# Nanobody variants against a bacterial DUF4258 domain-containing protein

Target, a bacterial DUF4258 domain-containing protein: MSKIGVHPRVARRHPEVTPEDVAAAMRGMISYRQRPTGEWLAVGLDGRGRLIELVYQYDEEDDFFFVFHGMTPPSGKTLRELGLER

Starting nanobody, numbered sequentially along the chain: QVQLQESGGGLVQAGGSLRLSCAASGRTISLNSVGWYRQAPGKEREFVATINPFGGTNYADSVKGRFTISRDNAKNTVYLQMNSLKPEDTAVYYCAANDDARDFNRNDESSYTYWGQGTQVTVSS

Co-folded model of the target and the binder:
Amino acid sequence: MSKIGVHPRVARRHPEVTPEDVAAAMRGMISYRQRPTGEWLAVGLDGRGRLIELVYQYDEEDDFFFVFHGMTPPSGKTLRELGLER
Amino acid sequence: QVQLQESGGGLVQAGGSLRLSCAASGRTISLNSVGWYRQAPGKEREFVATINPFGGTNYADSVKGRFTISRDNAKNTVYLQMNSLKPEDTAVYYCAANDDARDFNRNDESSYTYWGQGTQVTVSS
């Protein structure tokens, strides 16, 4: 099983992005960076070929990724921040 | 600080197989994206395969279906299994890892900060 957890608010705020879509986008990761506050901003391709904007934390002790934001399409700000030029 | 050392190269007949290893030292690379690049004499270095921390992989079209990248985090090592080798696969193969404290874009060779010294693969007809 994947060591990826998805906060329920992702689908609540963005019903078009399911936990399965988030897991696929994590595996389909194109670009990512760590913010100064410690969380990761990323964009990945899901199983349907959509670009999904993601924000997650990693817990090294438990080897566990926790995703608390997922939306599609990514915002223009996110694409610029990750060098994906939108 | 990460040091990468490739091994497993050699001479093999066309149609044969080799497994390359990329052993990392200095620091755990479980959170790094790791890629394989290759360079034939007189040619530009080209992308072969990459694996991200989440288990996702990406391959150059020329190797899809023949090569498999994998990682063993317990051994701090990334592998490239090369099957159905062709003379066109002859090159020096390099492993590379990003700096996990910096930005990464899998389509940008400059995202890879750490590079090994390379291992020669020669495929004879």

All structures and binding outcomes here are computer predictions, not measurements.

Step 1. The starting nanobody is the first parent and receives p.Leu31Phe + p.Asn52Ile. Leu31 in CDR1 rests against target Tyr58 and Phe65, while Asn52 in CDR2 hydrogen-bonds to the backbone of target Arg27. The pair is predicted to be severely damaging, and no reliable complex emerges. The larger ring may crowd the target's aromatic residues, and an isoleucine side chain cannot hydrogen-bond, so either swap could be responsible.

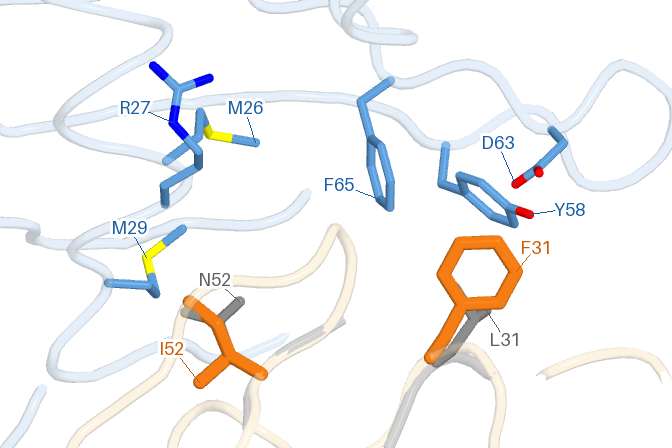
Swaps p.Leu31Phe + p.Asn52Ile on the parent's pose, with old side chains gray, new ones orange and target residues, including Arg27, Tyr58 and Phe65, blue. Only one of the repeated predictions is pictured each time, with dashes for its possible hydrogen bonds; only those that persist from model to model count as bonds in the text.

Step 2. The swaps are p.Phe54Val + p.Asp103Tyr. Phe54 in CDR2 touches target Met26, Arg27, Met29, Tyr56 and Phe65, and Asp103 in CDR3 forms a salt bridge with target Arg33. Predicted affinity rises sharply, and this variant becomes the parent. Val54 nestles against target Ile4, Met29 and Phe65 and pairs its backbone with that of Ser2, while Tyr103 lies against target Arg33. Elsewhere, binder Pro53 meets target Tyr32, and binder Asn58 and Arg102 hydrogen-bond to the target backbone at Met29 and Gln34, respectively. The smaller valine may let the loops settle closer, though neither swap can be credited alone.

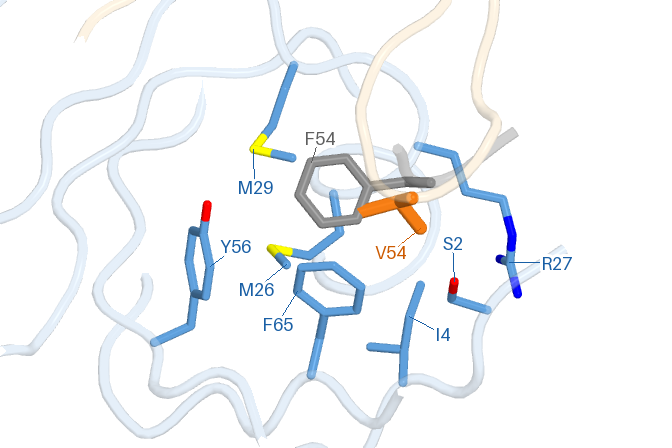
Swap p.Phe54Val among target Ser2, Ile4, Met29 and Phe65.

Step 3. In p.Asn52Gly + p.Val54Tyr, both swaps fall in CDR2, where Asn52 bonds to the target's Arg27 backbone and Val54 contacts its Ser2, Ile4, Met29 and Phe65. They are predicted to impair binding greatly. With no dependable binding geometry, the cause is uncertain: glycine removes a hydrogen-bonding side chain, and tyrosine may be too bulky for valine's space.

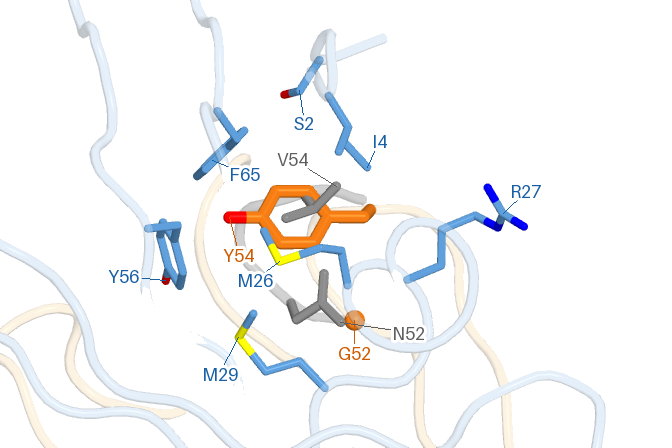
Swaps p.Asn52Gly + p.Val54Tyr near target Ile4, Arg27, Met29 and Phe65.

Step 4. With p.Asn52Gln + p.Tyr103Ser, the amide bonded to target Arg27 is lengthened and the ring lying against target Arg33 is removed. Predicted affinity falls. Gln52 touches target Met29 and bonds to its backbone instead, while Ser103 only grazes the target. Binder Arg106 gains a bond to Met29, but binder Val54 and Asn58 lose contact with it, and Arg102 releases target Gln34. Both the CDR2 rearrangement and the lost ring packing may contribute.

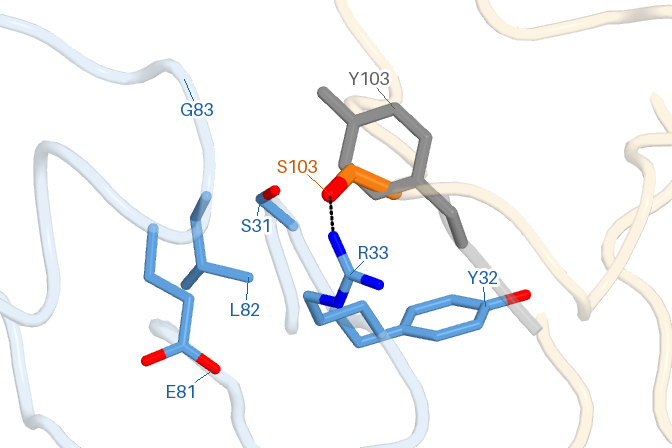
Swap p.Tyr103Ser beside target Tyr32, Arg33, Glu81 and Leu82.

Step 5. The parent receives p.Asn58Phe + p.Ala101Ser. Asn58 in CDR2 bonds to the backbone of target Met29, and Ala101 in CDR3 just brushes target Tyr32 and Trp40. The pair is predicted to be tolerated, without a clear gain, so the parent stays. Phe58 leans on target Gly28 and Ser101 makes no lasting contact. Gains elsewhere, such as binder Leu31 reaching target Phe65, may offset losses such as the bond from binder Arg102 to target Gln34.

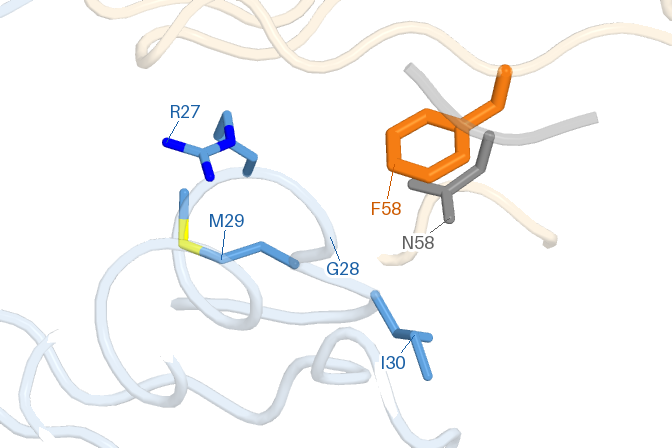
Swap p.Asn58Phe next to target Arg27, Gly28, Met29 and Ile30.

Step 6. The swaps are p.Gly56Ser + p.Phe104Ser. Gly56 in CDR2 skims target Met1 and Arg27. Phe104 in CDR3 sits against target Ile30 and Tyr32, with its backbone bonded to Ser31 and Tyr32. This combination is expected to reduce affinity drastically, and the nanobody cannot be placed with confidence. Losing the ring that covers this target strand is a plausible cause, although the glycine swap may also matter.

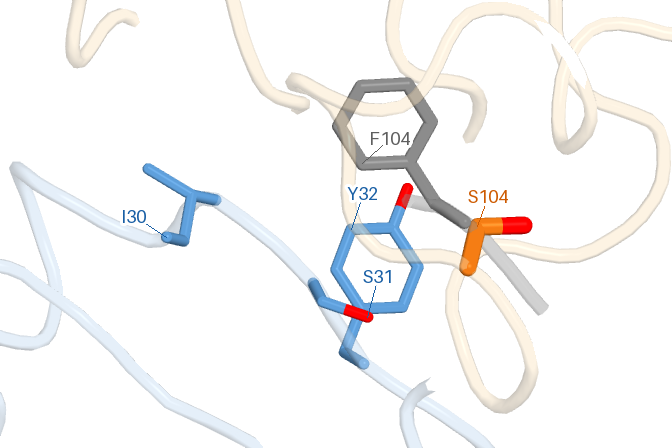
Swap p.Phe104Ser on the parent's pose, with target Ile30, Ser31 and Tyr32.

Step 7. Neighbouring CDR3 residues change in p.Ala101Gly + p.Arg102Glu. Ala101 lies at the fringe of target Tyr32 and Trp40, and Arg102 pairs backbone to backbone with target Gln34. Predicted affinity falls steeply, leaving no trustworthy arrangement to inspect. Added flexibility and a reversed charge could each unsettle the loop.

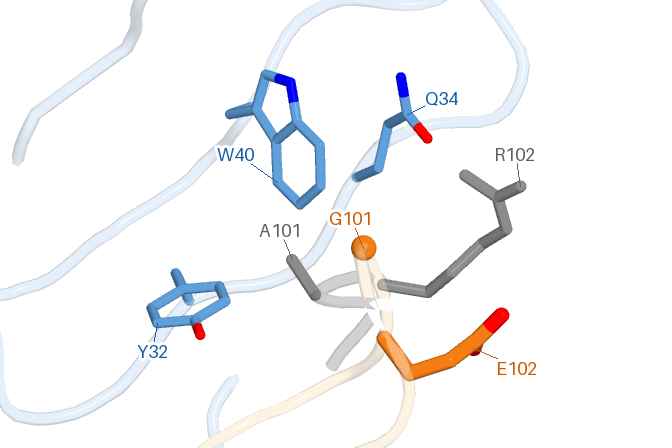
Swaps p.Ala101Gly + p.Arg102Glu on the parent's pose, near target Tyr32, Gln34 and Trp40.

Step 8. Glutamine enters both CDR2 and CDR3 in p.Val54Gln + p.Arg102Gln. Val54 occupies the target's Ile4, Met29 and Phe65 patch, and the Arg102 backbone holds target Gln34. The swaps are predicted to diminish binding severely, and the docking is uncertain. A polar amide probably suits that hydrophobic patch poorly, but its effect cannot be separated from the loss of arginine.

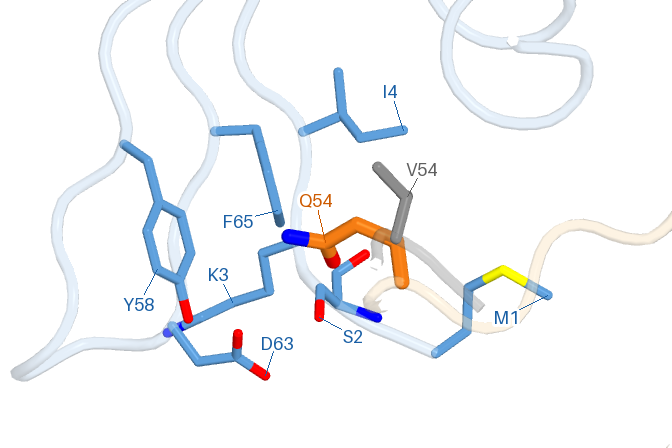
Swap p.Val54Gln on the parent's pose, by target Ser2, Ile4 and Phe65.

Step 9. On its own, p.Ala101Ser adds a hydroxyl to a side chain in faint contact with target Tyr32 and Trp40. It is predicted to be highly damaging, with no convincing bound structure. The same swap is tolerated alongside p.Asn58Phe in step 5, and the contacts do not explain the difference.

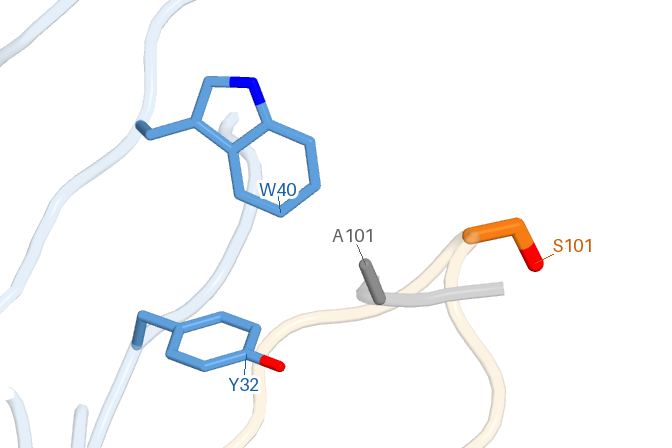
Swap p.Ala101Ser on the parent's pose, beside target Tyr32 and Trp40.

Step 10. The swap p.Arg102Trp puts a large aromatic group on the CDR3 residue whose backbone bonds to target Gln34. It is expected to reduce affinity greatly, and no binding mode stands out. Tryptophan could in principle make the same backbone bond, so the side chain may matter indirectly, through loop shape or charge.

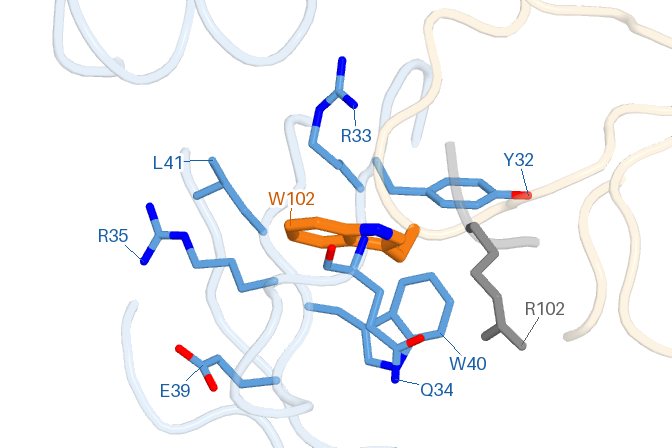
Swap p.Arg102Trp on the parent's pose, among target Arg33, Gln34, Arg35 and Trp40.

Step 11. In p.Arg102Tyr + p.Phe104Gln, CDR3 exchanges the residue paired with target Gln34 and the ring covering target Ile30 and Tyr32. This is predicted to impair binding heavily, and the complex is poorly defined. Glutamine probably replaces the aromatic packing badly, though the swap at 102 might be enough by itself.

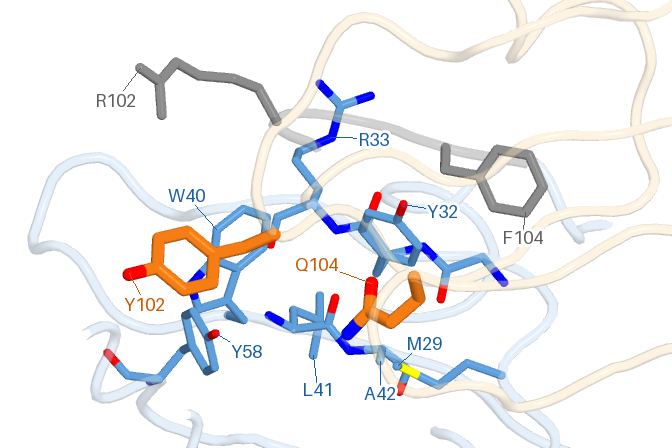
Swaps p.Arg102Tyr + p.Phe104Gln on the parent's pose, with target Ser31, Tyr32, Arg33 and Trp40.

Step 12. The swap p.Pro53Val replaces the CDR2 proline that rests on target Tyr32. Predicted affinity falls a long way, and the nanobody finds no clear placement. Since valine is also compact and hydrophobic, proline's ring shape or its restraint on the backbone is probably what counts.

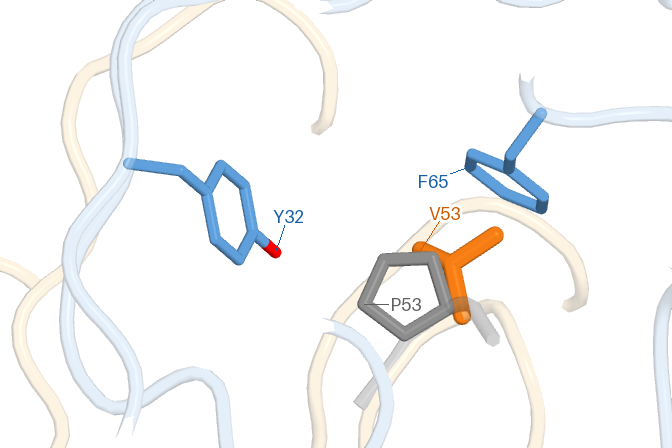
Swap p.Pro53Val on the parent's pose, near target Tyr32 and Phe65.

Step 13. With p.Arg102Ser, a small polar residue takes the position paired with target Gln34. The swap is predicted to be very damaging and yields no reliable complex. Small serine fares like large tryptophan, so crowding alone is an unlikely explanation.

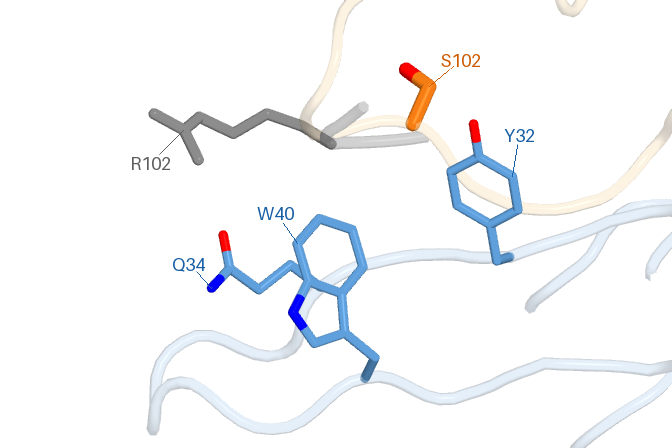
Swap p.Arg102Ser on the parent's pose, by target Tyr32, Gln34 and Trp40.

Step 14. Here p.Arg102Glu reverses the charge of the same partner of target Gln34, with binder Ala101 left intact. It is predicted to diminish binding sharply, again without a dependable structure, so the loss in step 7 does not require glycine. This parent appears to need arginine itself, for reasons its backbone contact does not reveal.

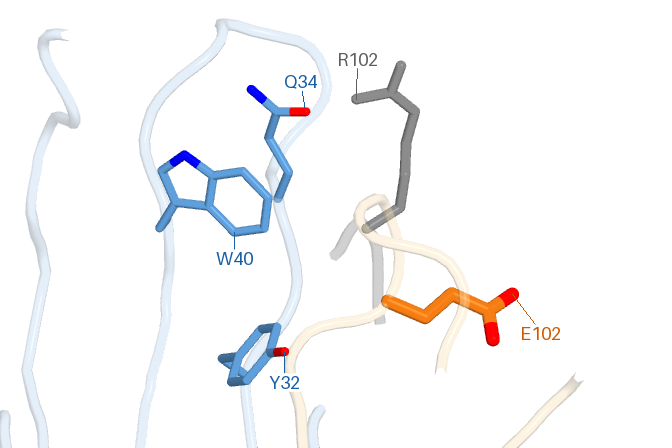
Swap p.Arg102Glu on the parent's pose, with target Tyr32, Gln34 and Trp40.

Step 15. The swaps are p.Leu31Thr + p.Ala101Ser. In the parent, Leu31 touches target Tyr58 and Ala101 scarcely reaches target Tyr32 and Trp40. The pair is predicted to improve binding and is carried forward as the new parent. Thr31 contacts both Trp40 and Tyr58 of the target, while Ser101 grazes its Arg33. Binder Pro53, Val54 and Asp100 gain packing with target Phe65, Met26 and Trp40, respectively, although Val54 and Asn58 release target Met29 and Arg102 releases target Gln34. Because Ser101 alone is predicted to be damaging, Thr31 appears to make the difference, perhaps because its shorter side chain allows a closer fit around Trp40.

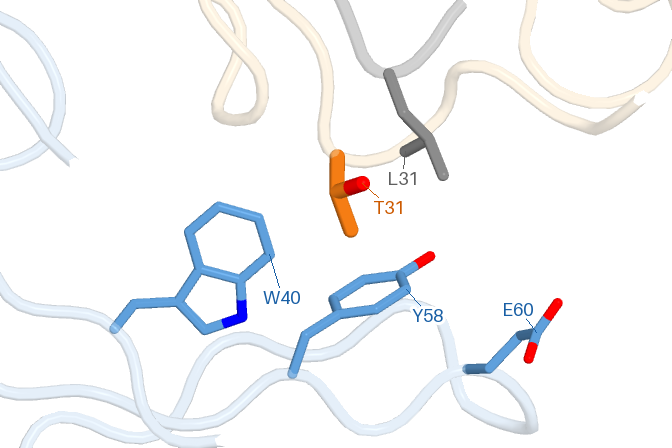
Swap p.Leu31Thr beside target Trp40, Tyr58 and Glu60.

Step 16. The parent receives p.Ser33Leu + p.Tyr103Val. Ser33 in CDR1 hydrogen-bonds to target Tyr32 through both backbone and side chain, and Tyr103 lies against target Arg33. The swaps are expected to reduce affinity. Leu33 keeps the backbone bond but trades the hydroxyl's bond for packing, and Val103 touches target Arg33 and Leu82. The added nonpolar contact apparently does not repay the lost hydrogen bond, the lost ring, or both.

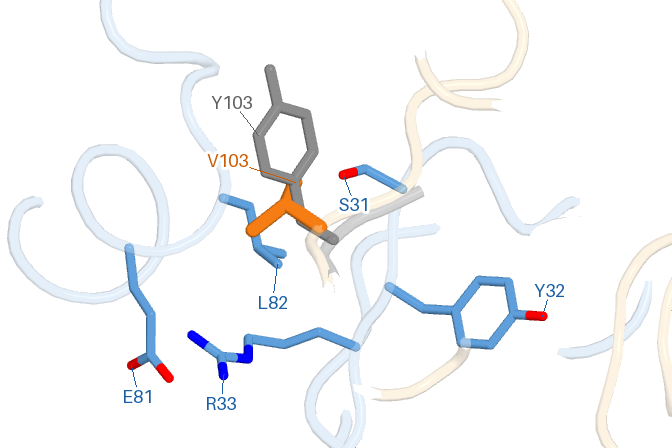
Swap p.Tyr103Val near target Tyr32, Arg33 and Leu82.

Step 17. The swap p.Asp100Pro changes a CDR3 aspartate that sits against target Trp40. It is predicted to boost binding strongly, and the variant becomes the parent. Pro100 keeps the Trp40 contact and adds a backbone hydrogen bond with target Gln34. Its nonpolar ring likely suits the indole better than a carboxylate does, and its rigidity may hold the carbonyl ready to accept that bond.

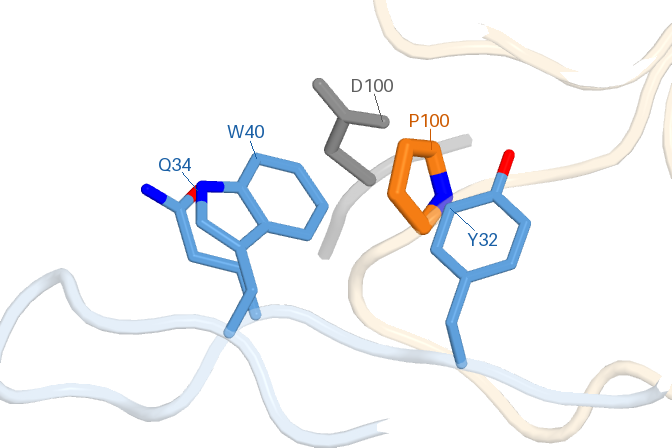
Swap p.Asp100Pro with target Tyr32, Gln34 and Trp40.

Step 18. Prolines in CDR2 and CDR3 are replaced in p.Pro53Ala + p.Pro100Leu. Pro53 touches target Tyr32 and Phe65, while Pro100 engages target Gln34 and Trp40. Predicted affinity falls drastically, and no credible bound arrangement remains. Both replacements are nonpolar, which suggests that ring shape or loop stiffness matters at one or both sites.

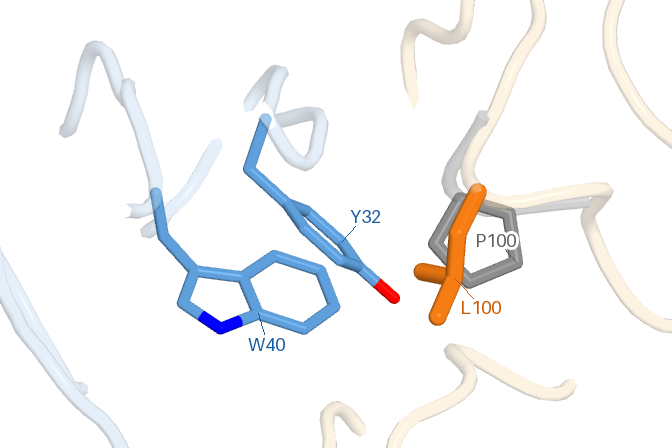
Swap p.Pro100Leu on the parent's pose, beside target Tyr32 and Trp40.

Step 19. The swap p.Thr28Ser trims a methyl group from a CDR1 residue in marginal contact with target Glu60. It is predicted to be neutral, and the parent is retained. Ser28 hydrogen-bonds to Glu60, but such a bond at the rim probably gains little over bonding to water.

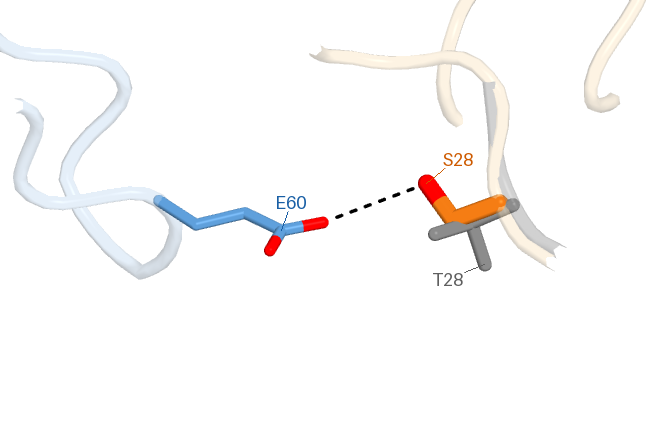
Swap p.Thr28Ser next to target Glu60.

The best design overall is that of step 17, carrying p.Leu31Thr + p.Phe54Val + p.Asp100Pro + p.Ala101Ser + p.Asp103Tyr. Its interface is modelled with confidence, and its predicted binding is far better than that of the starting nanobody.

Final sequence: QVQLQESGGGLVQAGGSLRLSCAASGRTISTNSVGWYRQAPGKEREFVATINPVGGTNYADSVKGRFTISRDNAKNTVYLQMNSLKPEDTAVYYCAANDPSRYFNRNDESSYTYWGQGTQVTVSS

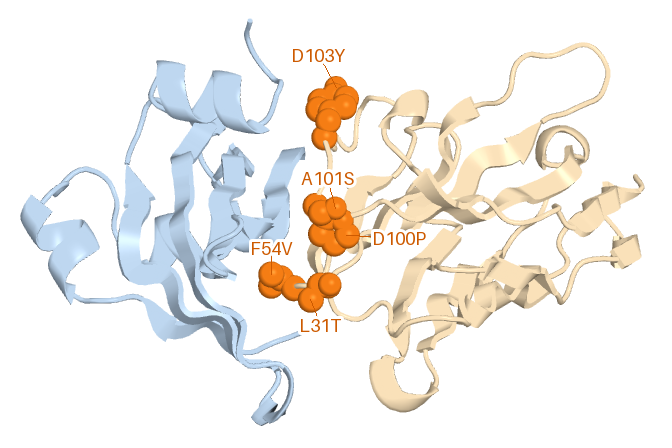
The whole final complex, with the target pale blue, the nanobody pale orange and side chains that differ from the start as orange spheres.

The predictions favor a binder that follows the target's Ile30 to Gln34 strand with backbone hydrogen bonds, supplied here by CDR3 residues Pro100, Ser101, Phe104 and Arg106. Target Tyr32 is central, taking hydrogen bonds from binder Thr31, Ser33 and Asn98 and packing from Pro53 and Phe104.

Around this core, they favor compact binder side chains: threonine at 31 against target Trp40 and Tyr58, valine at 54 against target Ile4, Met26 and Phe65, and rigid prolines at 53 and 100. They also favor a short amide at 52, a small hydroxyl at 33, arginine at 102 and aromatic rings at 103 and 104. The preferences at 53, 100 and 102 rest on single swaps, whereas the others come from pairs and are less certain.

The predictions argue against bulky rings at binder positions 31 and 54, polar replacements at 54 and 104, and removing either proline or Arg102. Serine at 101 depends on the accompanying swaps, and an extra hydrogen bond at the rim is not by itself expected to enhance affinity.